# What One Helical Surface Asks of a Nanobody

The binder covers a mostly helical surface of its target, a WGR domain-containing protein from bacteria. Down the middle runs a greasy strip with histidines set into it. Positive charge gathers around the edges, and a loop adds a small polar spot at one side. What would you put against a surface like that?

The binder is a nanobody, a single antibody domain that reaches its target mainly through three loops, CDR1, CDR2 and CDR3. Residues are numbered sequentially along each chain as shown.

Target sequence: MRMWMVPPETMCRQHLLGEHVELHMFVGTIKKGRGIDGFLEQRILEPFAIEQRHEALVAEMTRRGYNHKSPLYSPALPLKLKQVTVDAKASLTKLLRRCPECSALHSKIEKQ

Starting binder: EVQLVESGGGLVQAGGSLRLSCVASGITIEDSALAWYRQPPGNERDWVATIFEDLIFYADSVKGRFTVSRDNAKNTLYLQMNSLEPEDTATYYCWDIFNEIWGQGTLVTVSS

Here is the predicted structure of the unmutated complex.
Amino acid sequence: MRMWMVPPETMCRQHLLGEHVELHMFVGTIKKGRGIDGFLEQRILEPFAIEQRHEALVAEMTRRGYNHKSPLYSPALPLKLKQVTVDAKASLTKLLRRCPECSALHSKIEKQ
Amino acid sequence: EVQLVESGGGLVQAGGSLRLSCVASGITIEDSALAWYRQPPGNERDWVATIFEDLIFYADSVKGRFTVSRDNAKNTLYLQMNSLEPEDTATYYCWDIFNEIWGQGTLVTVSS
């Protein structure tokens, strides 16, 4: 479970749809009042970016013709969490190293 | 009304296997994002696995031992648990991610 925060067009179908579902799981975790400190410490959750990230993922899903049926509304968050960010550069490096499909998509985008 | 009912829990020896079921009503599991969670005694609920369309994701602690599947005709989600260990002892829940509906849980106890 993580937020990648990389450009959605770089992500293969599995990672794109996976992050979309995982945003809903993060919101559900927060609404239940369950601990998120592990995700914050690993820098894999950016709480104040959840809704904007969801919109970005949905826009790319729509462009690809994937069906989207699930709006997302984030709960109120403590303002101290606004400073918690995901390192998008490090996330991209990890994604491209671990996923051949994402690497191929990234290469196509760079040649445009 | 959306309902999820887990079953198949019980007492099993370490190294054994169990299959859990989650019967859904009010939704079509083929079109749903569903997850398995577990709550060890005295601990928070931990993510186990997620299924959405043809995508299945597992927690590192269960990869290679647990398998998620579904039977769309019976509207049922399964968790096949092999090579069970005492640390797998928990109440197991299924969760409808988009509708935010939890089942009541089924207890799995793994003895050493």
């Amino acid at each position: 479970m993580r937020m990648w925060m990389v450009p959605p067009e770089t992500m293969c179908r599995q990672h794109l749809l996976g992050e979309h579902v995982e945003l809903h799981m993060f919101v559900g975790t927060i609404k239940k009042g369950r601990g998120i400190d592990g995700f914050l410490e690993q820098r894999i959750l950016e709480p104040f970016a959840i809704e904007q990230r969801h919109e970005a993922l949905v826009a790319e899903m729509t462009r690809r013709g994937y069906n989207h049926k699930s709006p997302l509304y984030s709960p109120a968050l403590p303002l101290k969490l606004k400073q918690v960010t995901v390192d998008a550069k490090a996330s991209l490096t990890k994604l491209l190293r671990r996923c051949p499909e994402c690497s191929a998509l990234h290469s196509k985008i760079e040649k445009q | 009304e959306v309902q999820l009912v887990e079953s198949g829990g019980g007492l099993v020896q370490a190294g054994g296997s169990l299959r859990l079921s989650c019967v859904a009503s009010g939704i079509t599991i083929e079109d749903s994002a569903l997850a398995w969670y577990r709550q060890p005694p005295g601990n928070e609920r931990d993510w186990v696995a997620t299924i959405f369309e043809d995508l299945i994701f597992y927690a590192d602690s269960v990869k290679g031992r647990f398998t998620v599947s579904r039977d769309n005709a019976k509207n049922t989600l399964y968790l096949q648990m092999n090579s069970l260990e005492p640390e797998d002892t928990a109440t197991y829940y299924c969760w409808d991610i988009f509708n935010e509906i939890w089942g009541q849980g089924t207890l799995v106890t793994v003895s050493s």

Now we can name the surface. The target's L17, V21 and M25 form the greasy strip, with H20 and H24 among them. R13 and Q14 lie towards one end, K31, K32 and R34 towards the other, and S70 is the loop's contribution.

In the starting binder, CDR2 covers the first end: F52 rests on V21, E53 and D54 pair with R13, L55 sits on Q14 and L17, and F57 covers Q14 and G18. CDR3 covers the middle: W95 lies on M25 and G28, I97 on V21, H24 and M25, and F98 on H20, V21, H24 and S70, while E100 pairs with K31. The framework helps too, with Y37 and W47 on M25 and R45 beside R34.

Nothing here is measured: the structures are models, and every verdict on binding is a prediction drawn from a modelled interface. Each mutant carries one or more swaps and is compared with the parent sequence, meaning the best design so far.

## 1. L55->I + I97->F

Does L55->I + I97->F weaken the interaction between the binder and the target?

Result: Yes, the predicted interaction weakens by a large margin, so the parent sequence stays.

In the parent, L55 in CDR2 touches the target's Q14 and L17, and I97 in CDR3 touches V21, H24 and M25. The model cannot place either new side chain reliably. Both swaps keep a greasy residue but change its shape, so a poorer fit is a reasonable inference. Which swap costs more remains open.

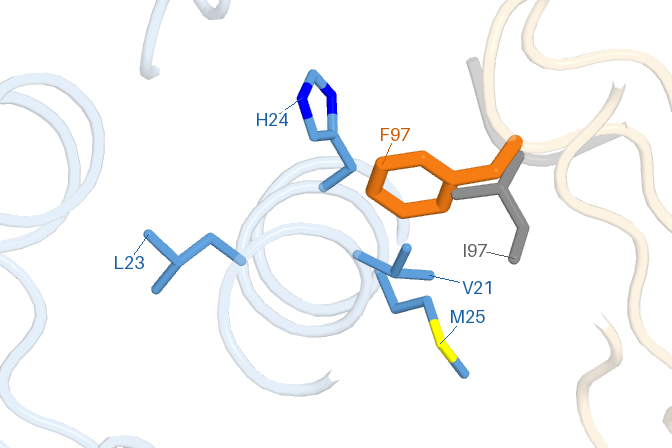
Close-up of I97->F laid onto the earlier design's pose, with the old side chain in gray, the new one in orange and the target's V21, L23, H24 and M25 in blue. In every panel, a dashed line is a polar contact in that particular model; the description keeps to bonds found in a majority of the models.

## 2. F98->L

Does F98->L improve complementarity at the interface with the target?

Result: No, predicted binding worsens greatly, and the parent sequence is kept.

F98 sits in CDR3 against the target's H20, V21, H24 and S70. Leucine is greasy too, but it is smaller and has no aromatic ring, so it probably covers this mixed patch less well. The modelled position of L98 is too uncertain to show which contacts survive.

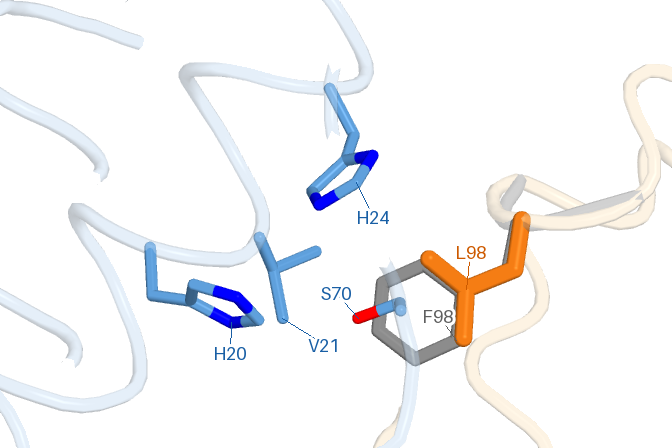
Close-up of F98->L laid onto the earlier design's pose, with the target's H20, V21, H24 and S70.

## 3. T28->I + F52->Y

Is the T28->I + F52->Y mutant worth pursuing for binding?

Result: Yes, it is predicted to bind better, and it becomes the new parent sequence.

Position 28, in CDR1, has no steady contact with the target before or after. The visible change is in CDR2. F52 touches only V21, whereas Y52 reaches L17, H20 and V21 and hydrogen-bonds to H20. Nearby, the binder's T50 also settles against V21. Tyrosine keeps the aromatic ring and adds a polar hydroxyl, which plausibly suits a histidine beside greasy residues. Still, the swaps arrive together, so the gain cannot be assigned to Y52 alone.

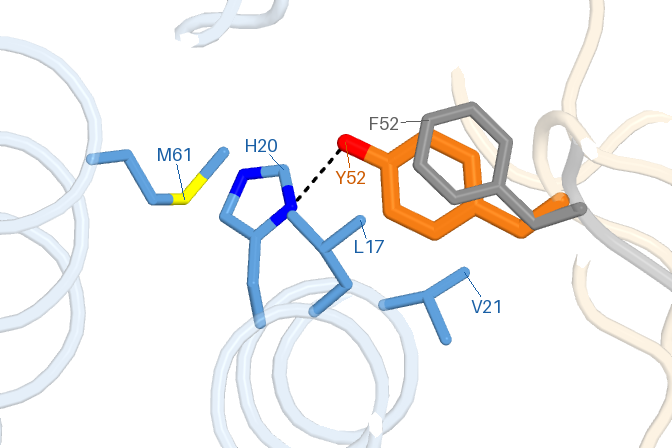
Close-up of F52->Y, with the target's L17, H20, V21 and M61.

## 4. F98->Y

What happens to binding if we go with F98->Y?

Result: It gets much weaker, according to the prediction, and the parent sequence stands.

Here the ring remains and a hydroxyl is added. Y98 still touches the target's H24 and S70, but the contacts F98 makes with H20 and V21 are gone. T50 picks up a contact with M25. The likely trouble is the extra polar group at a spot where plain phenylalanine fits: an aromatic ring alone does not seem to be enough here.

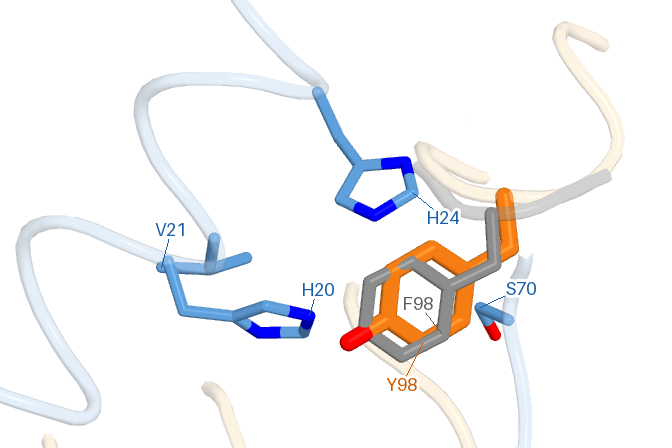
Close-up of F98->Y, with the target's H20, V21, H24 and S70.

## 5. Y52->F + F57->Y

Suppose your supervisor asks you to check: is the Y52->F + F57->Y mutant a better binder than the parent sequence?

Result: No, it is predicted to be a much poorer binder, and neither swap is carried forward.

Y52 touches the target's L17, H20 and V21 and hydrogen-bonds to H20. F52 keeps L17 and V21 and reaches H68, but loses H20 altogether. Meanwhile residue 57, also in CDR2, leaves Q14 and G18 and hydrogen-bonds to E22 instead. Around them, A33 gains V21 while T50 loses it. Phenylalanine has no hydroxyl to replace the lost hydrogen bond, which may be part of the cost. This mutant cannot separate that from the change at 57.

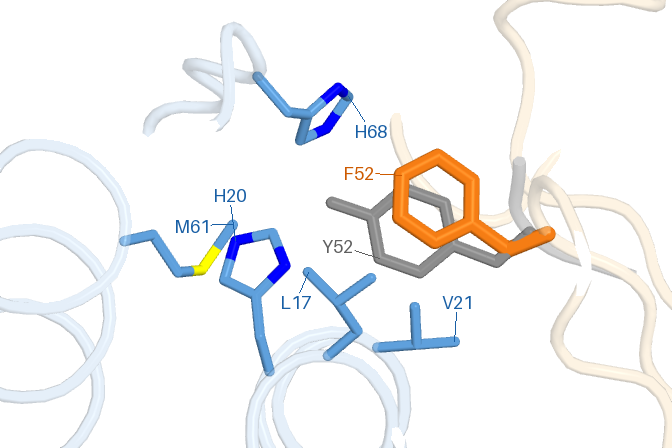
Close-up of Y52->F, with the target's L17, H20, V21, M61 and H68.

## 6. A33->N + D54->S + F98->S

How does the A33->N + D54->S + F98->S mutant stack up against the parent sequence on binding?

Result: Far behind it, by prediction, so the parent sequence is unchanged.

A33, in CDR1, lies at the margin of V21. D54, in CDR2, forms a salt bridge with the target's R13, and F98 covers H20, V21, H24 and S70. None of the replacements is placed reliably. Serine has neither the charge of aspartate nor the bulk of phenylalanine, so losses at both positions are plausible, but their shares are unknown.

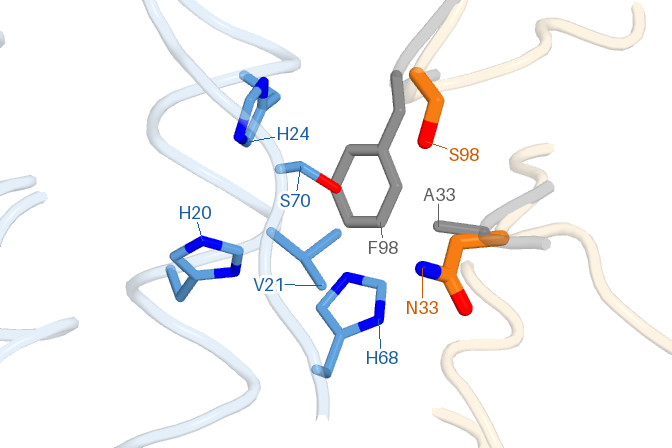
Close-up of F98->S and A33->N, with the target's H20, V21, H24, H68 and S70.

## 7. T50->M + Y52->H

Does T50->M + Y52->H weaken the interaction between the binder and the target?

Result: Yes, the predicted weakening is large, and the parent sequence holds its place.

Both positions are in CDR2. M50 keeps T50's contact with the target's V21 and adds M25, which sounds helpful. H52, however, touches only V21, giving up L17 and both the packing and the hydrogen bond with H20. F57 also lets go of Q14. Histidine is smaller than tyrosine, which may explain its shorter reach, though the methionine could carry some of the blame.

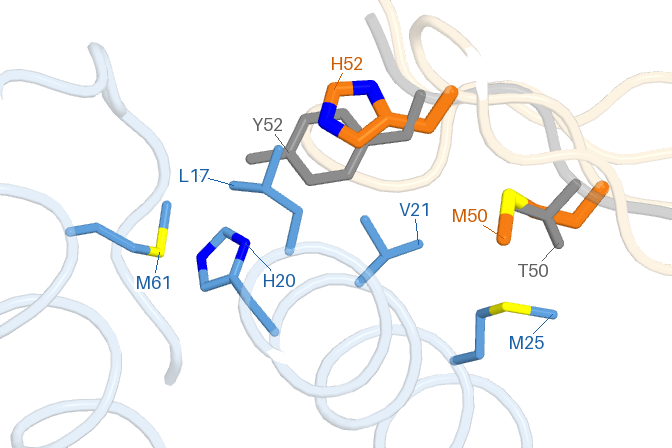
Close-up of Y52->H and T50->M, with the target's L17, H20, V21, M25 and M61.

## 8. D54->Q

Does D54->Q improve complementarity at the interface with the target?

Result: No, binding is predicted to worsen, plainly though not drastically, and D54 remains in the parent sequence.

This mutant tests the position on its own. D54 forms a salt bridge with the target's R13, while Q54 makes no steady contact. Glutamine is polar but uncharged, so the likely reason is simple: an arginine loses its negative partner.

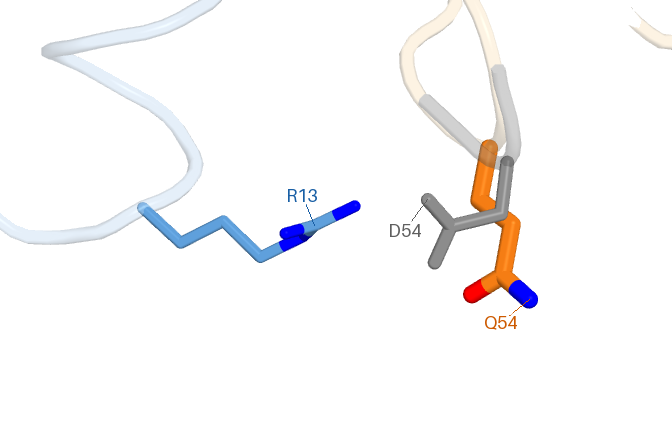
Close-up of D54->Q, with the target's R13.

## 9. L34->M

Is the L34->M mutant worth pursuing for binding?

Result: Yes, it is predicted to bind better, and M34 enters the parent sequence.

Now look for the reason at the interface. Position 34, in CDR1, has no steady contact with the target either as leucine or as methionine. Both are greasy, and methionine is the more flexible. An indirect effect through the binder's own packing is possible, but the contacts do not show one.

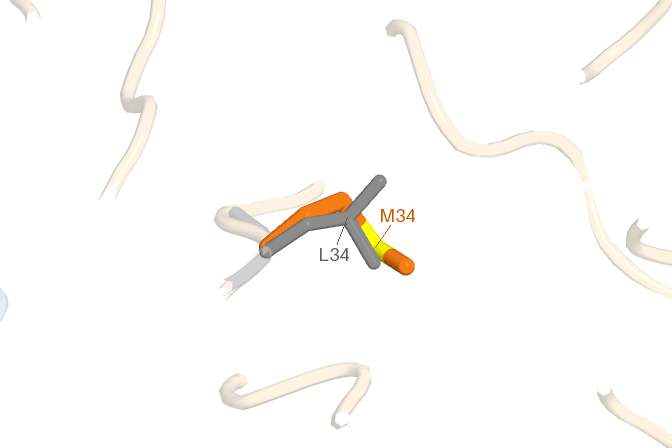
Close-up of L34->M, where no target residue is close enough to be drawn.

## 10. S32->T

What happens to binding if we go with S32->T?

Result: Nothing much; it is predicted to stay roughly unchanged, and the parent sequence keeps S32.

Position 32 is in CDR1 and makes no steady contact with the target before or after. Threonine keeps serine's hydroxyl and adds only a methyl group. A small change away from the contacts would be expected to matter little.

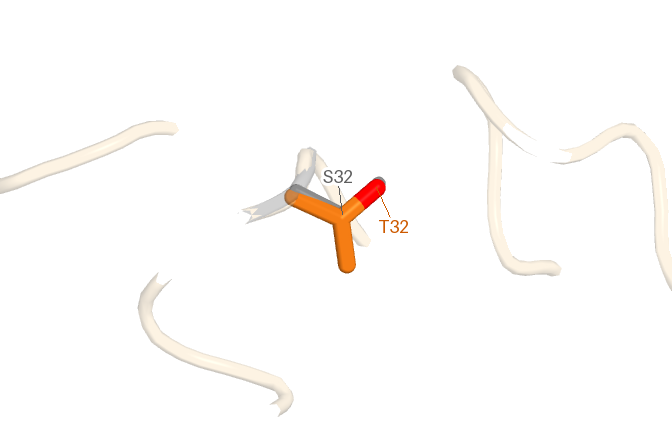
Close-up of S32->T, where no target residue is close enough to be drawn.

## 11. T50->N

Your supervisor has another one to check: is the T50->N mutant a better binder than the parent sequence?

Result: No, it is predicted to be a poorer binder, and T50 stays.

T50 sits against the target's V21. N50 has only marginal contact with V21 and M25, and its neighbours shift too: Y52 loses H20, including the hydrogen bond, and I97 loses V21, while A33 gains V21. Asparagine is more polar than threonine, a likely drawback beside valine and methionine.

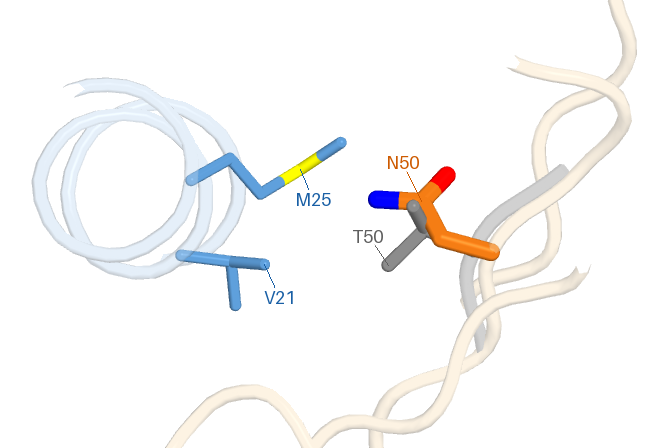
Close-up of T50->N, with the target's V21 and M25.

## 12. Y52->Q + D54->Y + L55->F

How does the Y52->Q + D54->Y + L55->F mutant stack up against the parent sequence on binding?

Result: Far behind it in the prediction, and none of these CDR2 swaps is kept.

Q52 holds only V21, losing Y52's contacts with the target's L17 and H20. Y54 is just at the edge of R13, where D54 had a salt bridge. F55, by contrast, keeps L55's contacts with Q14 and L17 and adds R13. T50 loses V21 and F57 loses G18, while A33 gains V21. Losing the negative charge opposite R13 is one likely cost, but the separate contributions cannot be told apart.

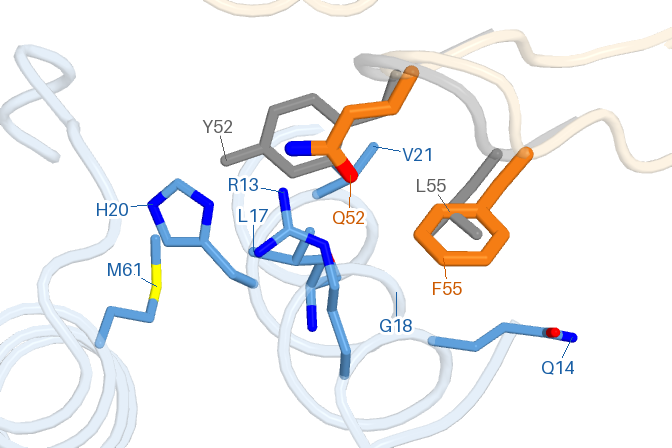
Close-up of Y52->Q and L55->F, with the target's R13, Q14, L17, G18, H20, V21 and M61.

## 13. Y52->F + I97->K

Does Y52->F + I97->K weaken the interaction between the binder and the target?

Result: Yes, the modelled interaction is much weaker, so the parent sequence remains.

Y52 brings its hydrogen bond to the target's H20 along with contacts to L17 and V21. I97 covers V21, H24 and M25. Neither replacement has a dependable modelled position. Lysine puts a positive charge where isoleucine meets valine and methionine, a probable mismatch, but Y52->F changes at the same time.

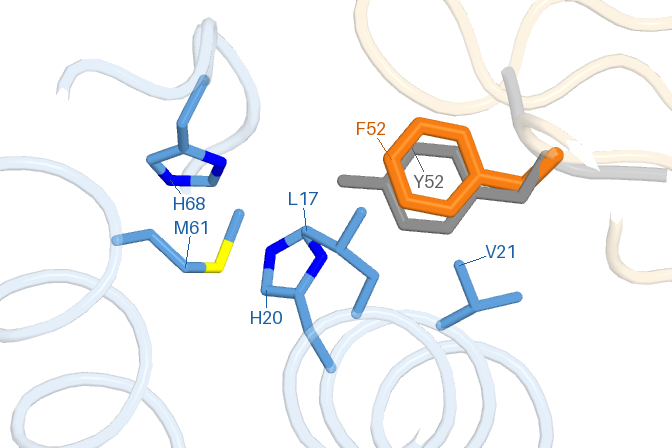
Close-up of Y52->F, with the target's L17, H20, V21, M61 and H68.

## 14. Y52->F + D54->Y + F98->L

Does Y52->F + D54->Y + F98->L improve complementarity at the interface with the target?

Result: No, predicted binding is far worse, and the parent sequence carries on.

The parent offers Y52 to the target's L17, H20 and V21, D54 to R13, and F98 to H20, H24 and S70. All the new side chains are modelled too uncertainly to read contacts from. Tyrosine cannot supply aspartate's negative charge, so losing the pairing with R13 is a likely contributor. F98->L is also strongly unfavorable in the prediction when made alone on an earlier parent.

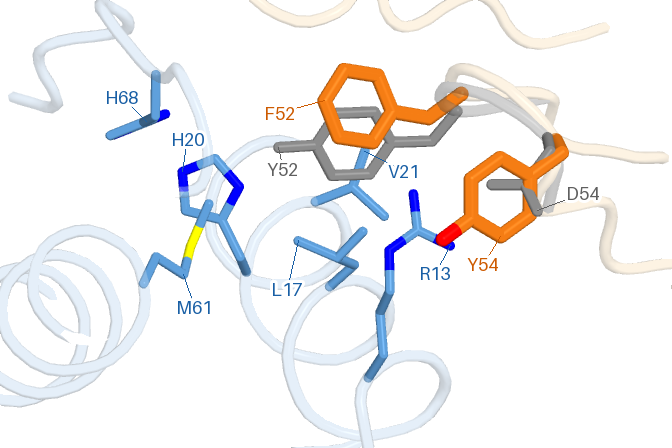
Close-up of Y52->F and D54->Y laid onto the earlier design's pose, with the target's R13, L17, H20, V21, M61 and H68.

## 15. E53->L + L55->S + F57->T

Is the E53->L + L55->S + F57->T mutant worth pursuing for binding?

Result: No, it is predicted to bind much worse, and the parent sequence keeps its CDR2.

E53 pairs with the target's R13, but L53 rests on L17 instead. S55 is left with marginal contact to Q14, and T57 has no steady contact where F57 covers Q14 and G18. Elsewhere, T50 loses V21 and Y52 loses its hydrogen bond to H20. A33 gains V21, and the binder's R45 no longer crowds the like-charged R34. The smaller side chains at 55 and 57 probably leave greasy surface uncovered, though the swaps are not separated.

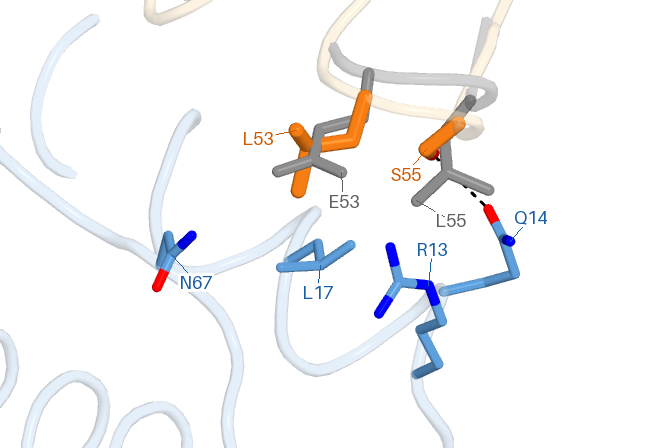
Close-up of E53->L and L55->S, with the target's R13, Q14, L17 and N67.

## 16. Y52->N + I97->W + F98->N

What happens to binding if we go with Y52->N + I97->W + F98->N?

Result: It gets much weaker in the prediction, and the parent sequence is retained.

Together, Y52, I97 and F98 cover the middle of the site, from the target's L17 through H20, V21, H24 and M25 to S70. The model gives no trustworthy position for any replacement. Asparagine is small and polar, a poor-looking substitute for an aromatic ring, while tryptophan is much bulkier than isoleucine. No single swap can be blamed.

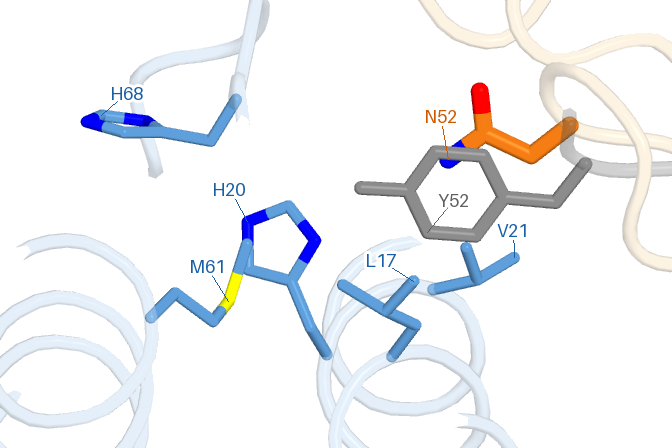
Close-up of Y52->N, with the target's L17, H20, V21, M61 and H68.

## 17. Y52->F + F98->Y

Back to the supervisor's question: is the Y52->F + F98->Y mutant a better binder than the parent sequence?

Result: No, it is predicted to be a far poorer binder, and the parent sequence stays in place.

In effect, the hydroxyl moves from CDR2 to CDR3. F52 keeps the target's L17 and V21 but loses H20. Y98 keeps H20, H24 and S70, and even gains a hydrogen bond to H20. T50 and I97 lose V21, while A33 gains it. So a hydrogen bond to the same histidine does not rescue the design. The contacts at 98 alone do not explain the result; the losses around V21 may contribute.

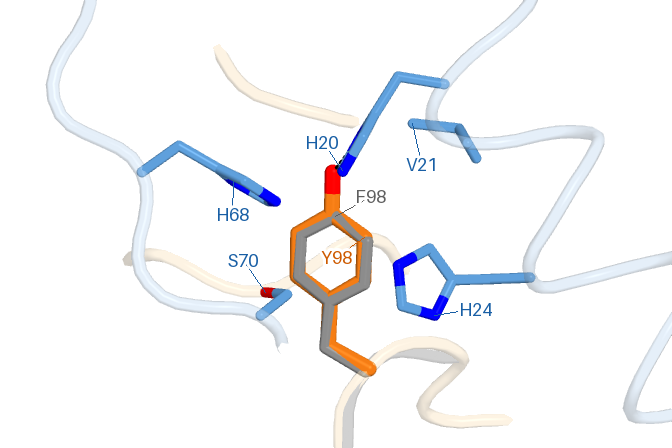
Close-up of F98->Y, with the target's H20, V21, H24, H68 and S70.

## 18. F57->Y

How does the F57->Y mutant stack up against the parent sequence on binding?

Result: Roughly level, by prediction, so F57 stays in the parent sequence.

Y57 keeps F57's contacts with the target's Q14 and G18, and its side chain adds hydrogen bonds to their backbone. Why no gain? Perhaps burying the polar hydroxyl costs about as much as the new bonds return. The result also hints that F57->Y was not the main problem when paired with Y52->F, although that parent lacked M34 and Y57 was posed differently there.

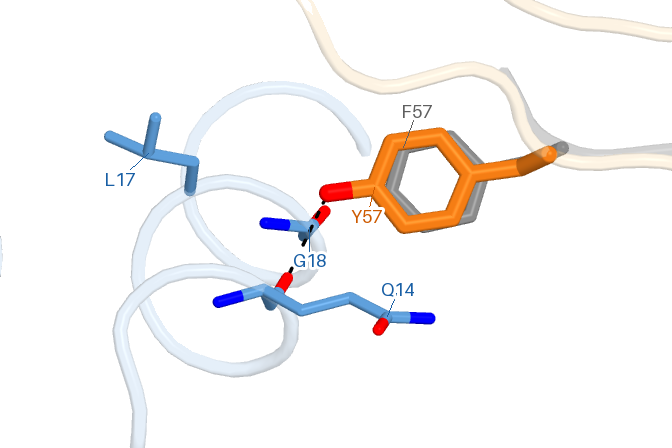
Close-up of F57->Y, with the target's Q14, L17 and G18.

## 19. E30->R + I56->T + E100->D

Does E30->R + I56->T + E100->D weaken the interaction between the binder and the target?

Result: No, the interaction is predicted to tighten, and all these swaps join the parent sequence.

Position 30, in CDR1, and position 56, in CDR2, have no steady contact with the target before or after. In CDR3, E100 forms a salt bridge with K31, whereas D100 only skims it. Aspartate keeps the negative charge on a shorter side chain, which fits the looser contact but not the better prediction. The contacts leave the gain unexplained, and no swap can claim it.

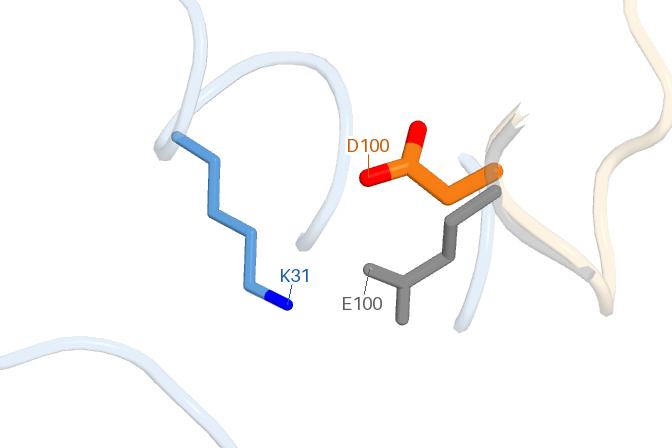
Close-up of E100->D, with the target's K31.

## The design that comes through

The best design overall carries T28->I, E30->R, L34->M, F52->Y, I56->T and E100->D. It is predicted to bind far better than the starting binder.

Final binder: EVQLVESGGGLVQAGGSLRLSCVASGIIIRDSAMAWYRQPPGNERDWVATIYEDLTFYADSVKGRFTVSRDNAKNTLYLQMNSLEPEDTATYYCWDIFNDIWGQGTLVTVSS

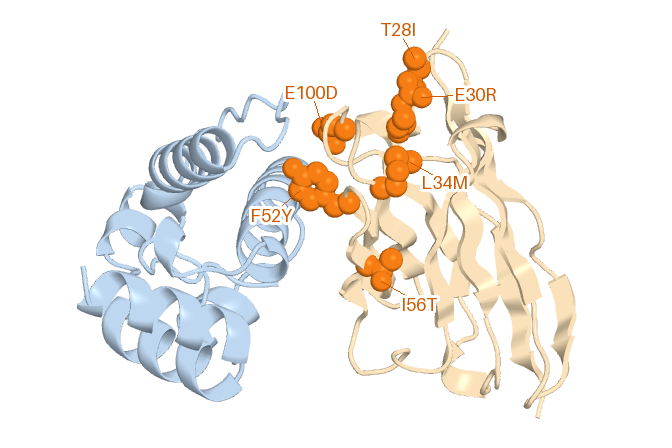
The whole final complex, with the target in pale blue, the binder in pale orange and the side chains that differ from the start shown as orange spheres.

## What this target wants from a binder

The predictions favor a greasy, partly aromatic centre with negative charge at the R13 end. Position 98 is the clearest case: keep phenylalanine. Leucine and tyrosine each do much worse alone, and serine and asparagine fail in combinations. Nearby, isoleucine at 97 suits V21, H24 and M25; phenylalanine, lysine and tryptophan all appear in much weaker mutants, though never alone.

At 52, tyrosine is the favored choice, touching L17, H20 and V21 and hydrogen-bonding to H20. Its arrival coincides with T28->I, and every later replacement comes with other swaps, so the support is consistent but not isolated. At 50, keep the small threonine against V21: asparagine is worse alone, and methionine is unproven because it was tried only beside Y52->H.

Opposite R13, keep aspartate at 54. Losing its charge hurts in the single swap to glutamine, and serine and tyrosine appear only in poor combinations. Leucine at 55 is the safer choice over Q14 and L17, again on combined evidence. Position 57 wants a ring, and phenylalanine and tyrosine are about equal there. Y37, W47 and W95, which cover M25, were never varied, so their importance is inferred from contact alone.

What should you avoid? Polar or charged side chains against the greasy strip, loss of the negative charge facing R13, and the assumption that an added hydrogen bond must help. Leave room for surprises as well: L34->M improves the prediction without touching the target, a reminder that a contact map does not explain everything.